User: The target is a MarR family transcriptional regulator from Galactobacter.

Target sequence: MPAPSPDALALTSLVVPVSELQAEFLYAAESVAERHGLTPARWQVLGAALAQAQSVADIARTLGLARQSVQRVADDVVELGWGDWATNPRHARAKLLVPTEAGRQVLEATQRDQLQWADAVGSRLNPDDVAALRGLMERVTTVSRAYWDEIEAGA

Starting minibinder sequence: MTDENLKIAIKKLKELLKKEGKKIKNKPSLFRFLVKWAKELGKEYPEFKDKKLAKDAAEWIANKFGLSKLKAKIIQNIIQYAR

Backbone model:
Amino acid sequence: MPAPSPDALALTSLVVPVSELQAEFLYAAESVAERHGLTPARWQVLGAALAQAQSVADIARTLGLARQSVQRVADDVVELGWGDWATNPRHARAKLLVPTEAGRQVLEATQRDQLQWADAVGSRLNPDDVAALRGLMERVTTVSRAYWDEIEAGA
Amino acid sequence: MTDENLKIAIKKLKELLKKEGKKIKNKPSLFRFLVKWAKELGKEYPEFKDKKLAKDAAEWIANKFGLSKLKAKIIQNIIQYAR
């Protein structure tokens, strides 16, 4: 096999750092949420209800999740005291999930801790470096999309 | 995976558990641990950089520990491109 060019080596050297950074962002978000008992599923469902009181069917459609899974999570959230069922004026038998005060407080506490993490980590970084990194990541994405657009147009 | 490749993946997992298993306290720290396993596996055993084998190893560890498809893909990329 011929050796990769320097340009190819440089581009592919990004795969591990990008993957590790994505993993670190997931670690941070999930660690913060776990302190408050917010599994990813609970967070998605309770958050959807906070944005707008919705039925399980509406939440499932909005989130692209199986209705049965959302039902189980909604029931779990209600049992925890973070949600309540309210009457749906459009459908007498299809209840809306509504956050309780405790549910709003757990989401707020989680968001506050996420901001604390972002401030703590961000304050240890040079903001010009962060902006440059963001710009370079966006440029790599744009260049790759343009390449594939050209290849697919020539097909 | 072949039985031989599975034995390698398990061997590396056991070695890392012995050194760093105490750091695992919850699902997020488990995933952080598995990211390190992926990086060491791909770096130490170059045969795992093969796309099919990296995918098989990532799916195996994801099934073993109940990881999402996103986390499995992150692990696959790390195994495949580790240096």

Advisor: All structures and outcomes here are computed predictions, and none has been confirmed by experiment.

User: The first mutant has arginine in place of Phe31, aspartate in place of Arg32 and leucine in place of Ile78. Binder Phe31 rests on target Ala23 and Ile78 on target Ser19, while Arg32 forms a salt bridge with target Glu24 and lies against target Tyr27, hydrogen-bonding to it. Does this hurt binding?

Advisor: Yes, predicted binding falls sharply, with no reliable bound structure. Aspartate may repel target Glu24, though the mutations cannot be judged separately. The starting design remains the reference.

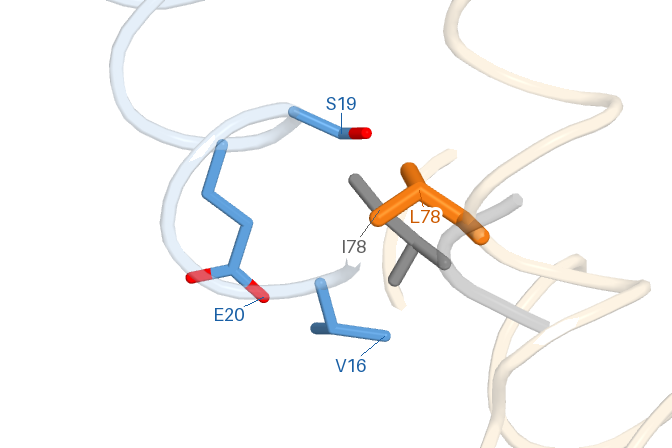
Leucine in place of Ile78 near target Val16, Ser19 and Glu20, with old side chains gray, new ones orange and target residues blue. Only one of the repeated predictions is pictured each time, with dashes for its possible hydrogen bonds; the text goes by what most predictions agree on, which may be fewer bonds.

User: Take phenylalanine in place of Arg32, Tyr81 and Arg83, which contact target Glu24 and Tyr27, Val15, and Ser13, respectively. Would this mutant outcompete the reference?

Advisor: No, it would plausibly lose by a wide margin, and its placement is uncertain. Phenylalanine cannot form a salt bridge with target Glu24, which may be part of the cost.

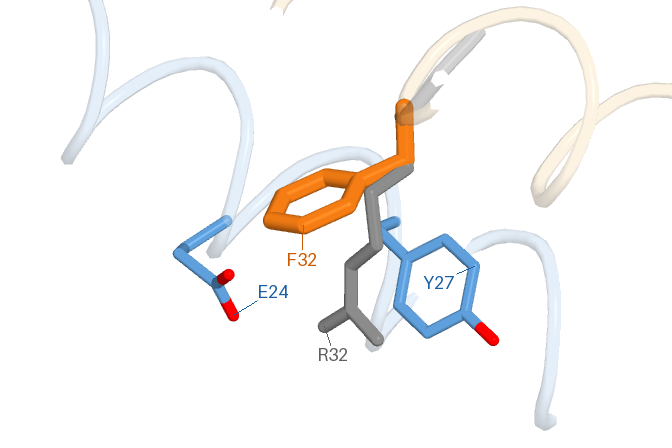
Phenylalanine in place of Arg32, beside target Glu24 and Tyr27.

User: Consider glutamate in place of Ile74, glycine in place of Ala82 and lysine in place of Arg83. On the target, Ile74 sits against Ser19 and Gln22, Ala82 grazes Val16, and Arg83 meets Ser13. Is this a better or worse binder?

Advisor: A much worse one in the prediction, lacking a dependable pose. Burying a charge at position 74 could be costly, and glycine may loosen the fourth helix.

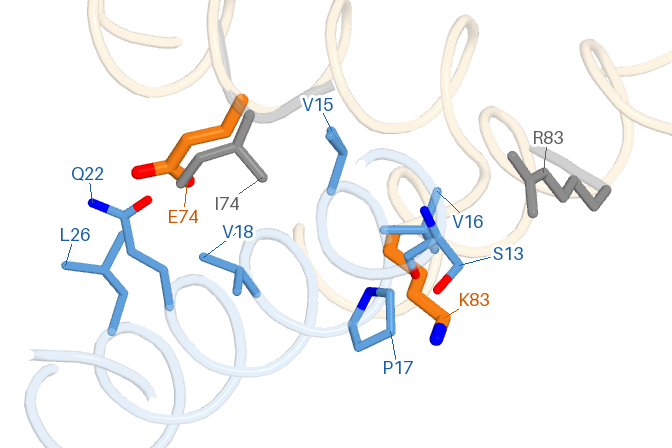
Glutamate in place of Ile74 and lysine in place of Arg83, overlaid on the reference pose near target Ser13, Val16 and Gln22.

User: What's the likely effect of asparagine in place of Lys71, the fourth-helix residue that forms a salt bridge with target Glu30?

Advisor: Likely a large loss in binding, with no convincing complex. Asparagine is shorter and neutral, and since nothing else changes, the charge pair with target Glu30 looks important.

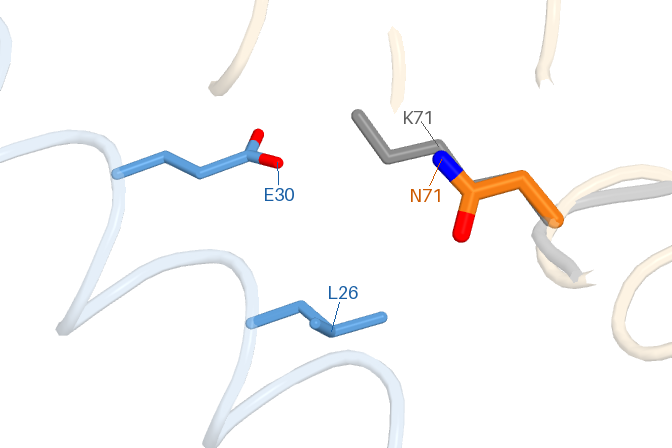
Asparagine in place of Lys71, near target Leu26 and Glu30.

User: Next come alanine in place of Ser29, lysine in place of Leu70 and glutamine in place of Arg83. These positions brush target Tyr27, lean on target Leu26 and touch target Ser13, respectively. Do the mutations hurt?

Advisor: No, predicted binding is essentially unchanged, and the reference stays. Ala29 still brushes target Tyr27, and Lys70 meets target Leu26, perhaps using its hydrocarbon stem as leucine would. Gln83 makes no lasting contact, suggesting the tail's contact is dispensable.

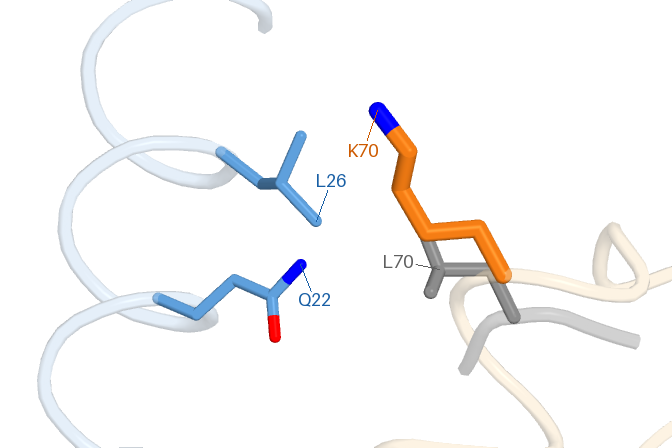
Lysine in place of Leu70, beside target Gln22 and Leu26.

User: Binder Lys27, at the start of the second helix, only skims target Glu34. Would aspartate in place of Lys27 outcompete the reference?

Advisor: Yes, plausibly it would, and this mutant becomes the reference. Asp27 also just skims target Glu34, so contacts don't explain the gain. Negative charge often stabilizes the beginning of a helix, which might apply here.

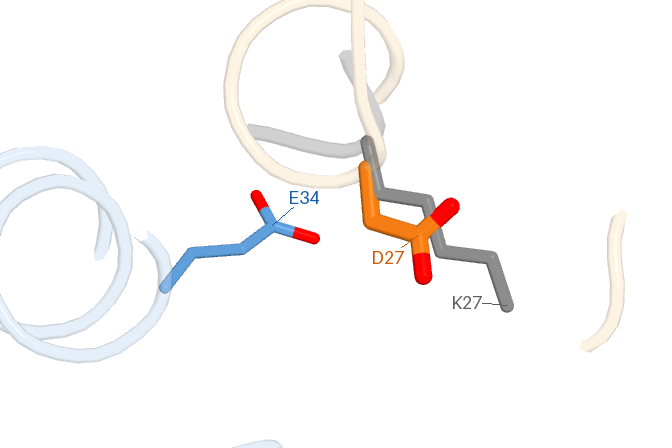
Aspartate in place of Lys27, near target Glu34.

User: Binder Ala57, in the third helix, has no persistent target contact. Does valine in place of Ala57 make a better or worse binder?

Advisor: A worse one, as modelled, so alanine stays. Valine makes no lasting contact either. Its branched side chain suits helices less well and may disturb the binder's own packing.

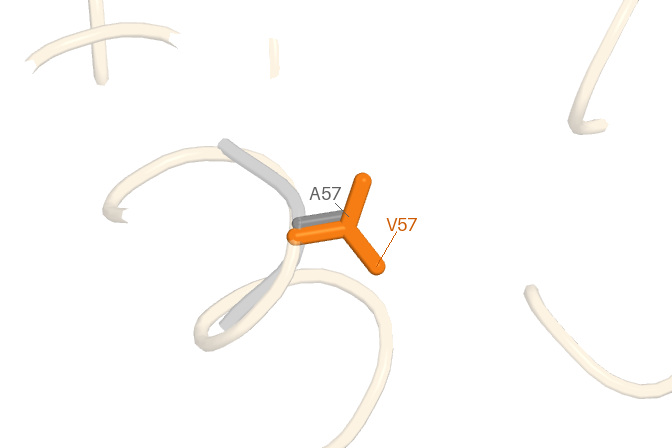
Valine in place of Ala57, with no target residue close enough to show.

User: What's the likely effect of tyrosine in place of Arg32, arginine in place of Val35 and tyrosine in place of Ile78? Arg32 holds target Glu24 and Tyr27, Val35 lightly touches target Glu20 and Ala23, and Ile78 covers target Ser19.

Advisor: Likely a severe loss, with no trustworthy pose. The charge at position 32 goes, and bulkier side chains at 35 and 78 may crowd the target helix.

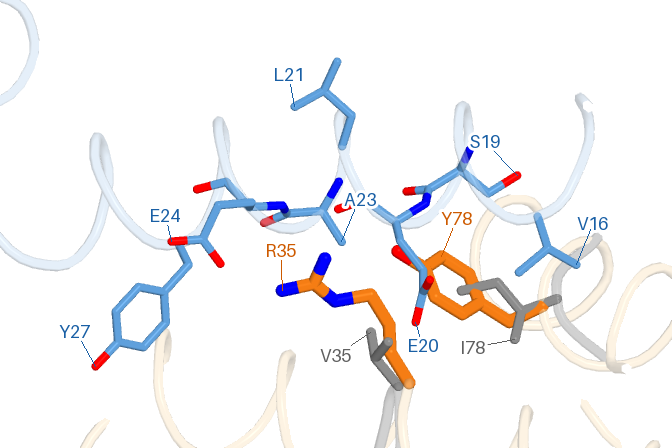
Tyrosine in place of Ile78 and arginine in place of Val35, overlaid on the reference pose near target Ser19, Glu20 and Ala23.

User: Binder Pro28 nestles against target Tyr27, Glu30 and Ser31, Arg32 pairs with target Glu24, and Val35 grazes target Glu20 and Ala23. Does it hurt to put methionine in place of Pro28, serine in place of Arg32 and alanine in place of Val35?

Advisor: Yes, predicted binding suffers badly, and the binder finds no clear position. Losing proline's compact ring and arginine's charge together may undermine the second helix's hold.

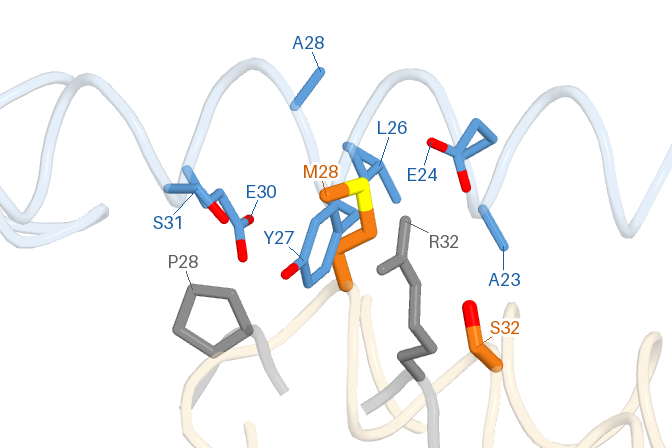
Methionine in place of Pro28 and serine in place of Arg32, overlaid on the reference pose near target Glu24, Tyr27, Glu30 and Ser31.

User: Now take asparagine in place of Ser29, arginine in place of Lys39 and proline in place of Ile74. Ser29 brushes target Tyr27, Lys39 lies along target Glu20 in a salt bridge, and Ile74 meets target Ser19 and Gln22. Would this outcompete the reference?

Advisor: No, it would plausibly fall far behind, without a credible complex. Arginine keeps the charge, so the likelier suspect is proline, which tends to break helices, though that is untested alone.

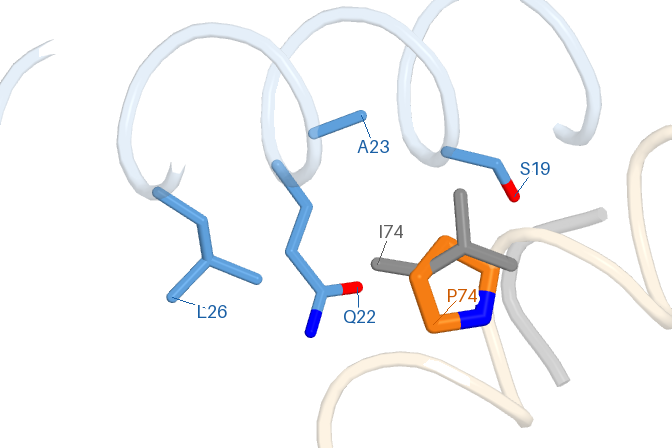
Proline in place of Ile74, near target Ser19, Gln22, Ala23 and Leu26.

User: How about tyrosine in place of Lys39, threonine in place of Ile74 and tyrosine in place of Asn77? The originals contact target Glu20, Ser19 and Gln22, and Val15, respectively. Better or worse?

Advisor: Far worse by prediction, with the bound arrangement unresolved. Tyrosine gives up the salt bridge to target Glu20 and threonine offers less nonpolar surface, so several losses may add up.

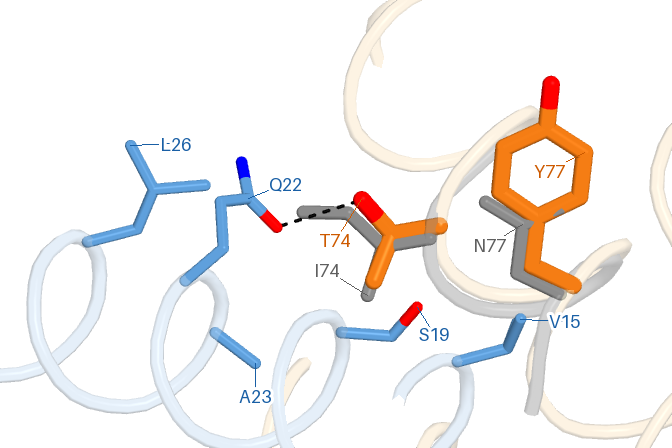
Threonine in place of Ile74 and tyrosine in place of Asn77, near target Val15, Ser19 and Gln22.

User: What's the likely effect of alanine in place of Val35, tyrosine in place of Leu70 and glutamine in place of Asn77? Val35 skims target Glu20 and Ala23, Leu70 rests on target Leu26, and Asn77 on target Val15.

Advisor: Likely a steep drop, with no dependable placement. Position 70 tolerated flexible lysine, but a rigid ring may fit less easily. Either other mutation could also be responsible.

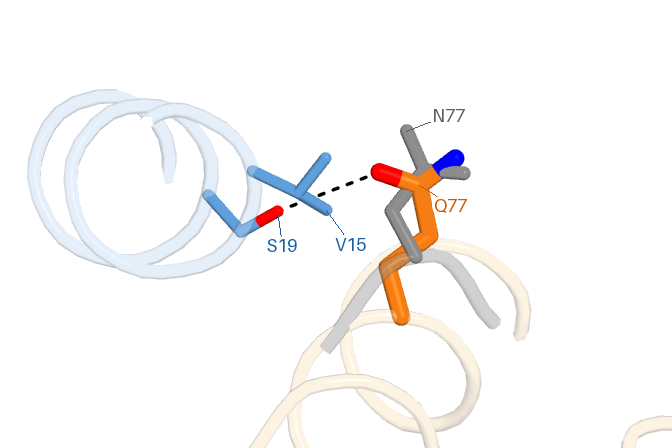
Glutamine in place of Asn77, near target Val15 and Ser19.

User: In the present reference, binder Lys22 in the first helix, Ile75 in the fourth and the terminal Arg83 all lack stable target contacts. Does it hurt to have histidine in place of Lys22, leucine in place of Ile75 and asparagine in place of Arg83?

Advisor: No, it helps predicted binding, and all three join Asp27 in the new reference. None gains a lasting target contact. Leucine might steady the fourth helix, but no single mutation can be credited.

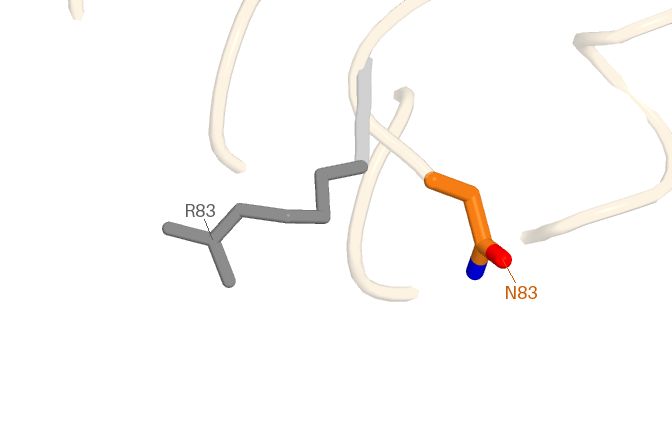
Asparagine in place of Arg83, with no target residue near enough to draw.

User: Try valine in place of Phe31, leucine in place of Arg32 and isoleucine in place of Tyr81. Phe31 covers target Ala23, Arg32 pairs with target Glu24 and lies on target Tyr27, and Tyr81 meets target Val15. Would this outcompete the reference?

Advisor: No, it would plausibly lose heavily, and no reliable pose emerges. Smaller aliphatic side chains may leave gaps where the two rings sat, and leucine cannot replace the salt bridge.

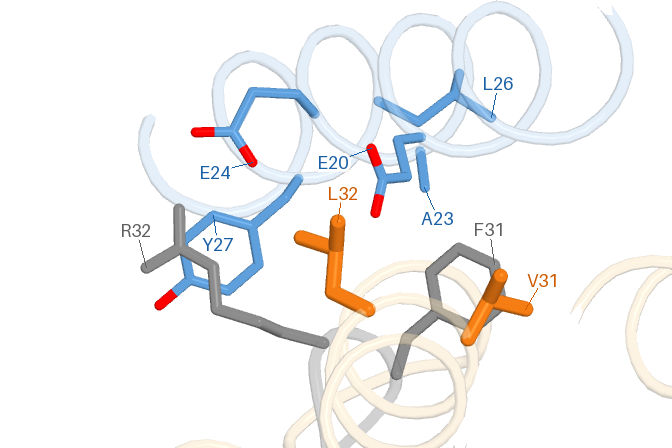
Leucine in place of Arg32 and valine in place of Phe31, near target Ala23, Glu24 and Tyr27.

User: Another mutant has phenylalanine in place of Ser29, tyrosine in place of Ile74 and valine in place of Ala82. Ser29 grazes target Tyr27, Ile74 sits on target Ser19 and Gln22, and Ala82 brushes target Val16. Is it a better or worse binder?

Advisor: A much worse one, as computed, with no settled binding position. All three side chains grow, so crowding is plausible. Every replacement of Ile74 so far accompanies a loss, though always alongside other mutations.

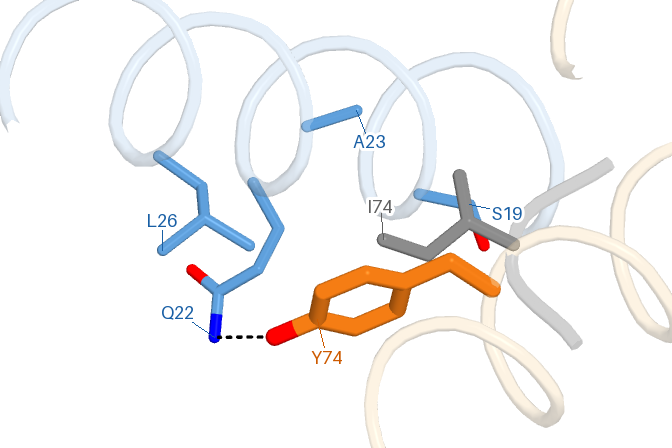
Tyrosine in place of Ile74, near target Ser19, Gln22, Ala23 and Leu26.

User: What's the likely effect of valine in place of Ala9, serine in place of Ile10 and glutamine in place of Pro28? The first two, in the first helix, have no regular target contact, while Pro28 touches target Tyr27, Glu30 and Ser31.

Advisor: Likely a large loss. Gln28 keeps those contacts and adds a hydrogen bond to the backbone of target Glu30, but binder Asn26 loses its contact with target Glu34. Proline's rigidity may position that neighboring loop, or the first-helix mutations may weaken the fold.

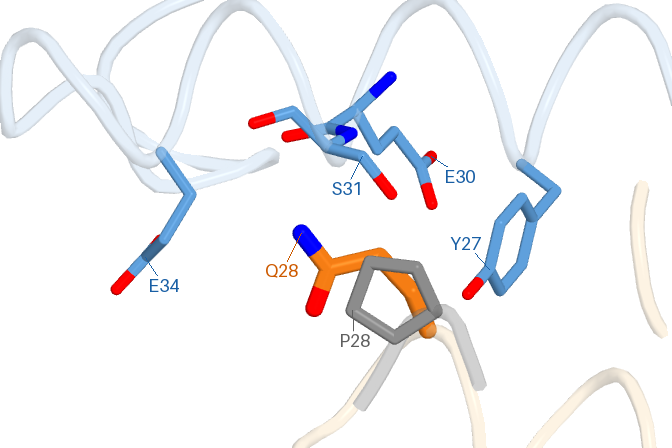
Glutamine in place of Pro28, among target Tyr27, Glu30, Ser31 and Glu34.

User: Binder Tyr81, near the end of the fourth helix, rests on target Val15. Does arginine in place of Tyr81 hurt?

Advisor: Yes, it hurts predicted binding greatly. Arg81 still reaches target Val15, but a flexible, charged side chain probably covers this nonpolar spot less well than tyrosine. The phenylalanine and isoleucine mutants also lost, but they carried other mutations.

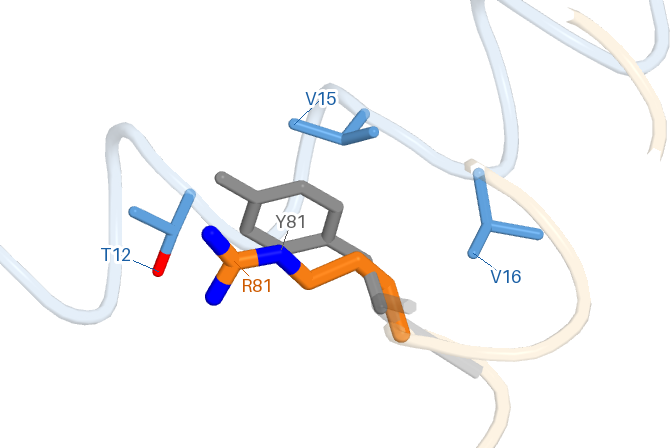
Arginine in place of Tyr81, near target Thr12, Val15 and Val16.

User: Take glutamine in place of Asn26, lysine in place of Arg32 and leucine in place of Val35. Asn26 contacts target Glu34, Arg32 engages target Glu24 and Tyr27, and Val35 skims target Glu20 and Ala23. Would this outcompete the reference?

Advisor: No, it would plausibly trail far behind. Gln26 loses target Glu34, and Lys32 keeps target Tyr27 but lacks the salt bridge. Binder Leu35 and Ile74 now press on target Ala23, and Lys71 on target Leu26, apparently without compensating. Positive charge alone may not replace arginine's reach and geometry.

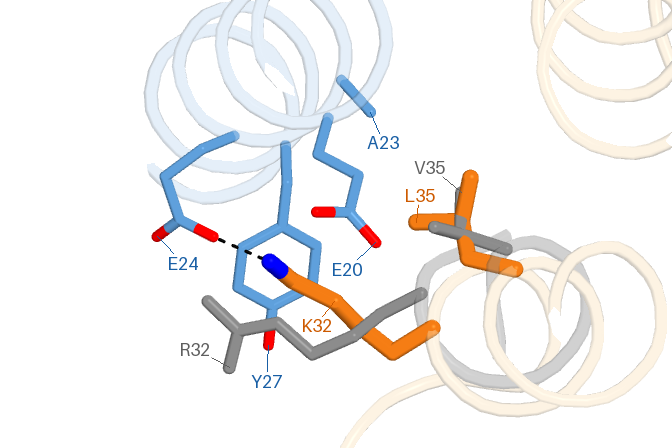
Lysine in place of Arg32 and leucine in place of Val35, near target Glu20, Ala23, Glu24 and Tyr27.

User: Which design is best overall?

Advisor: The one carrying His22, Asp27, Leu75 and Asn83. It has a confidently modelled interface and is predicted to bind far better than the start.

Final sequence: MTDENLKIAIKKLKELLKKEGHKIKNDPSLFRFLVKWAKELGKEYPEFKDKKLAKDAAEWIANKFGLSKLKAKILQNIIQYAN

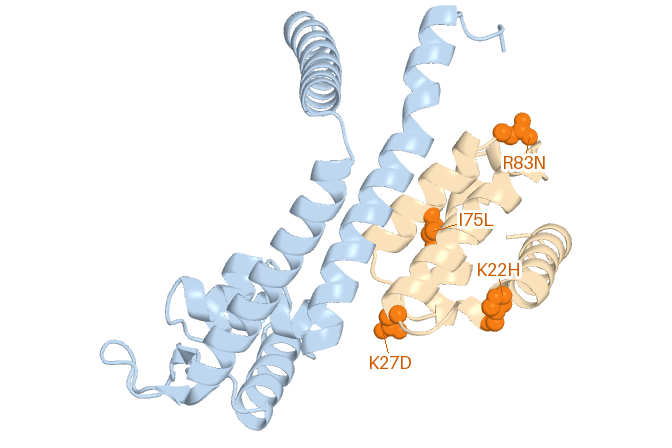
The final complex, with the target pale blue, the binder pale orange and side chains that differ from the start as orange spheres.

User: What does this target want from a binder?

Advisor: The predictions favor two binder helices lying along the target's helical surface, with positive side chains meeting its glutamates: Lys39 for target Glu20, Arg32 for target Glu24 and Lys71 for target Glu30. Between and around these, they favor close packing, with binder Phe31 on target Ala23, Ile74 and Ile78 on target Ser19, and Tyr81 and Asn77 on target Val15. Compact Pro28 fits against target Tyr27, Glu30 and Ser31, with binder Asn26 reaching target Glu34, while position 70 appears to accept leucine or lysine against target Leu26.

Single mutations support Lys71 and Tyr81 most directly, and the rest is inferred from combinations and contacts. The predictions argue against removing the salt bridges, resizing the closely packed side chains or putting valine at position 57. They favor keeping the central contacts intact and varying the periphery, where the predicted gains arise without new target contacts.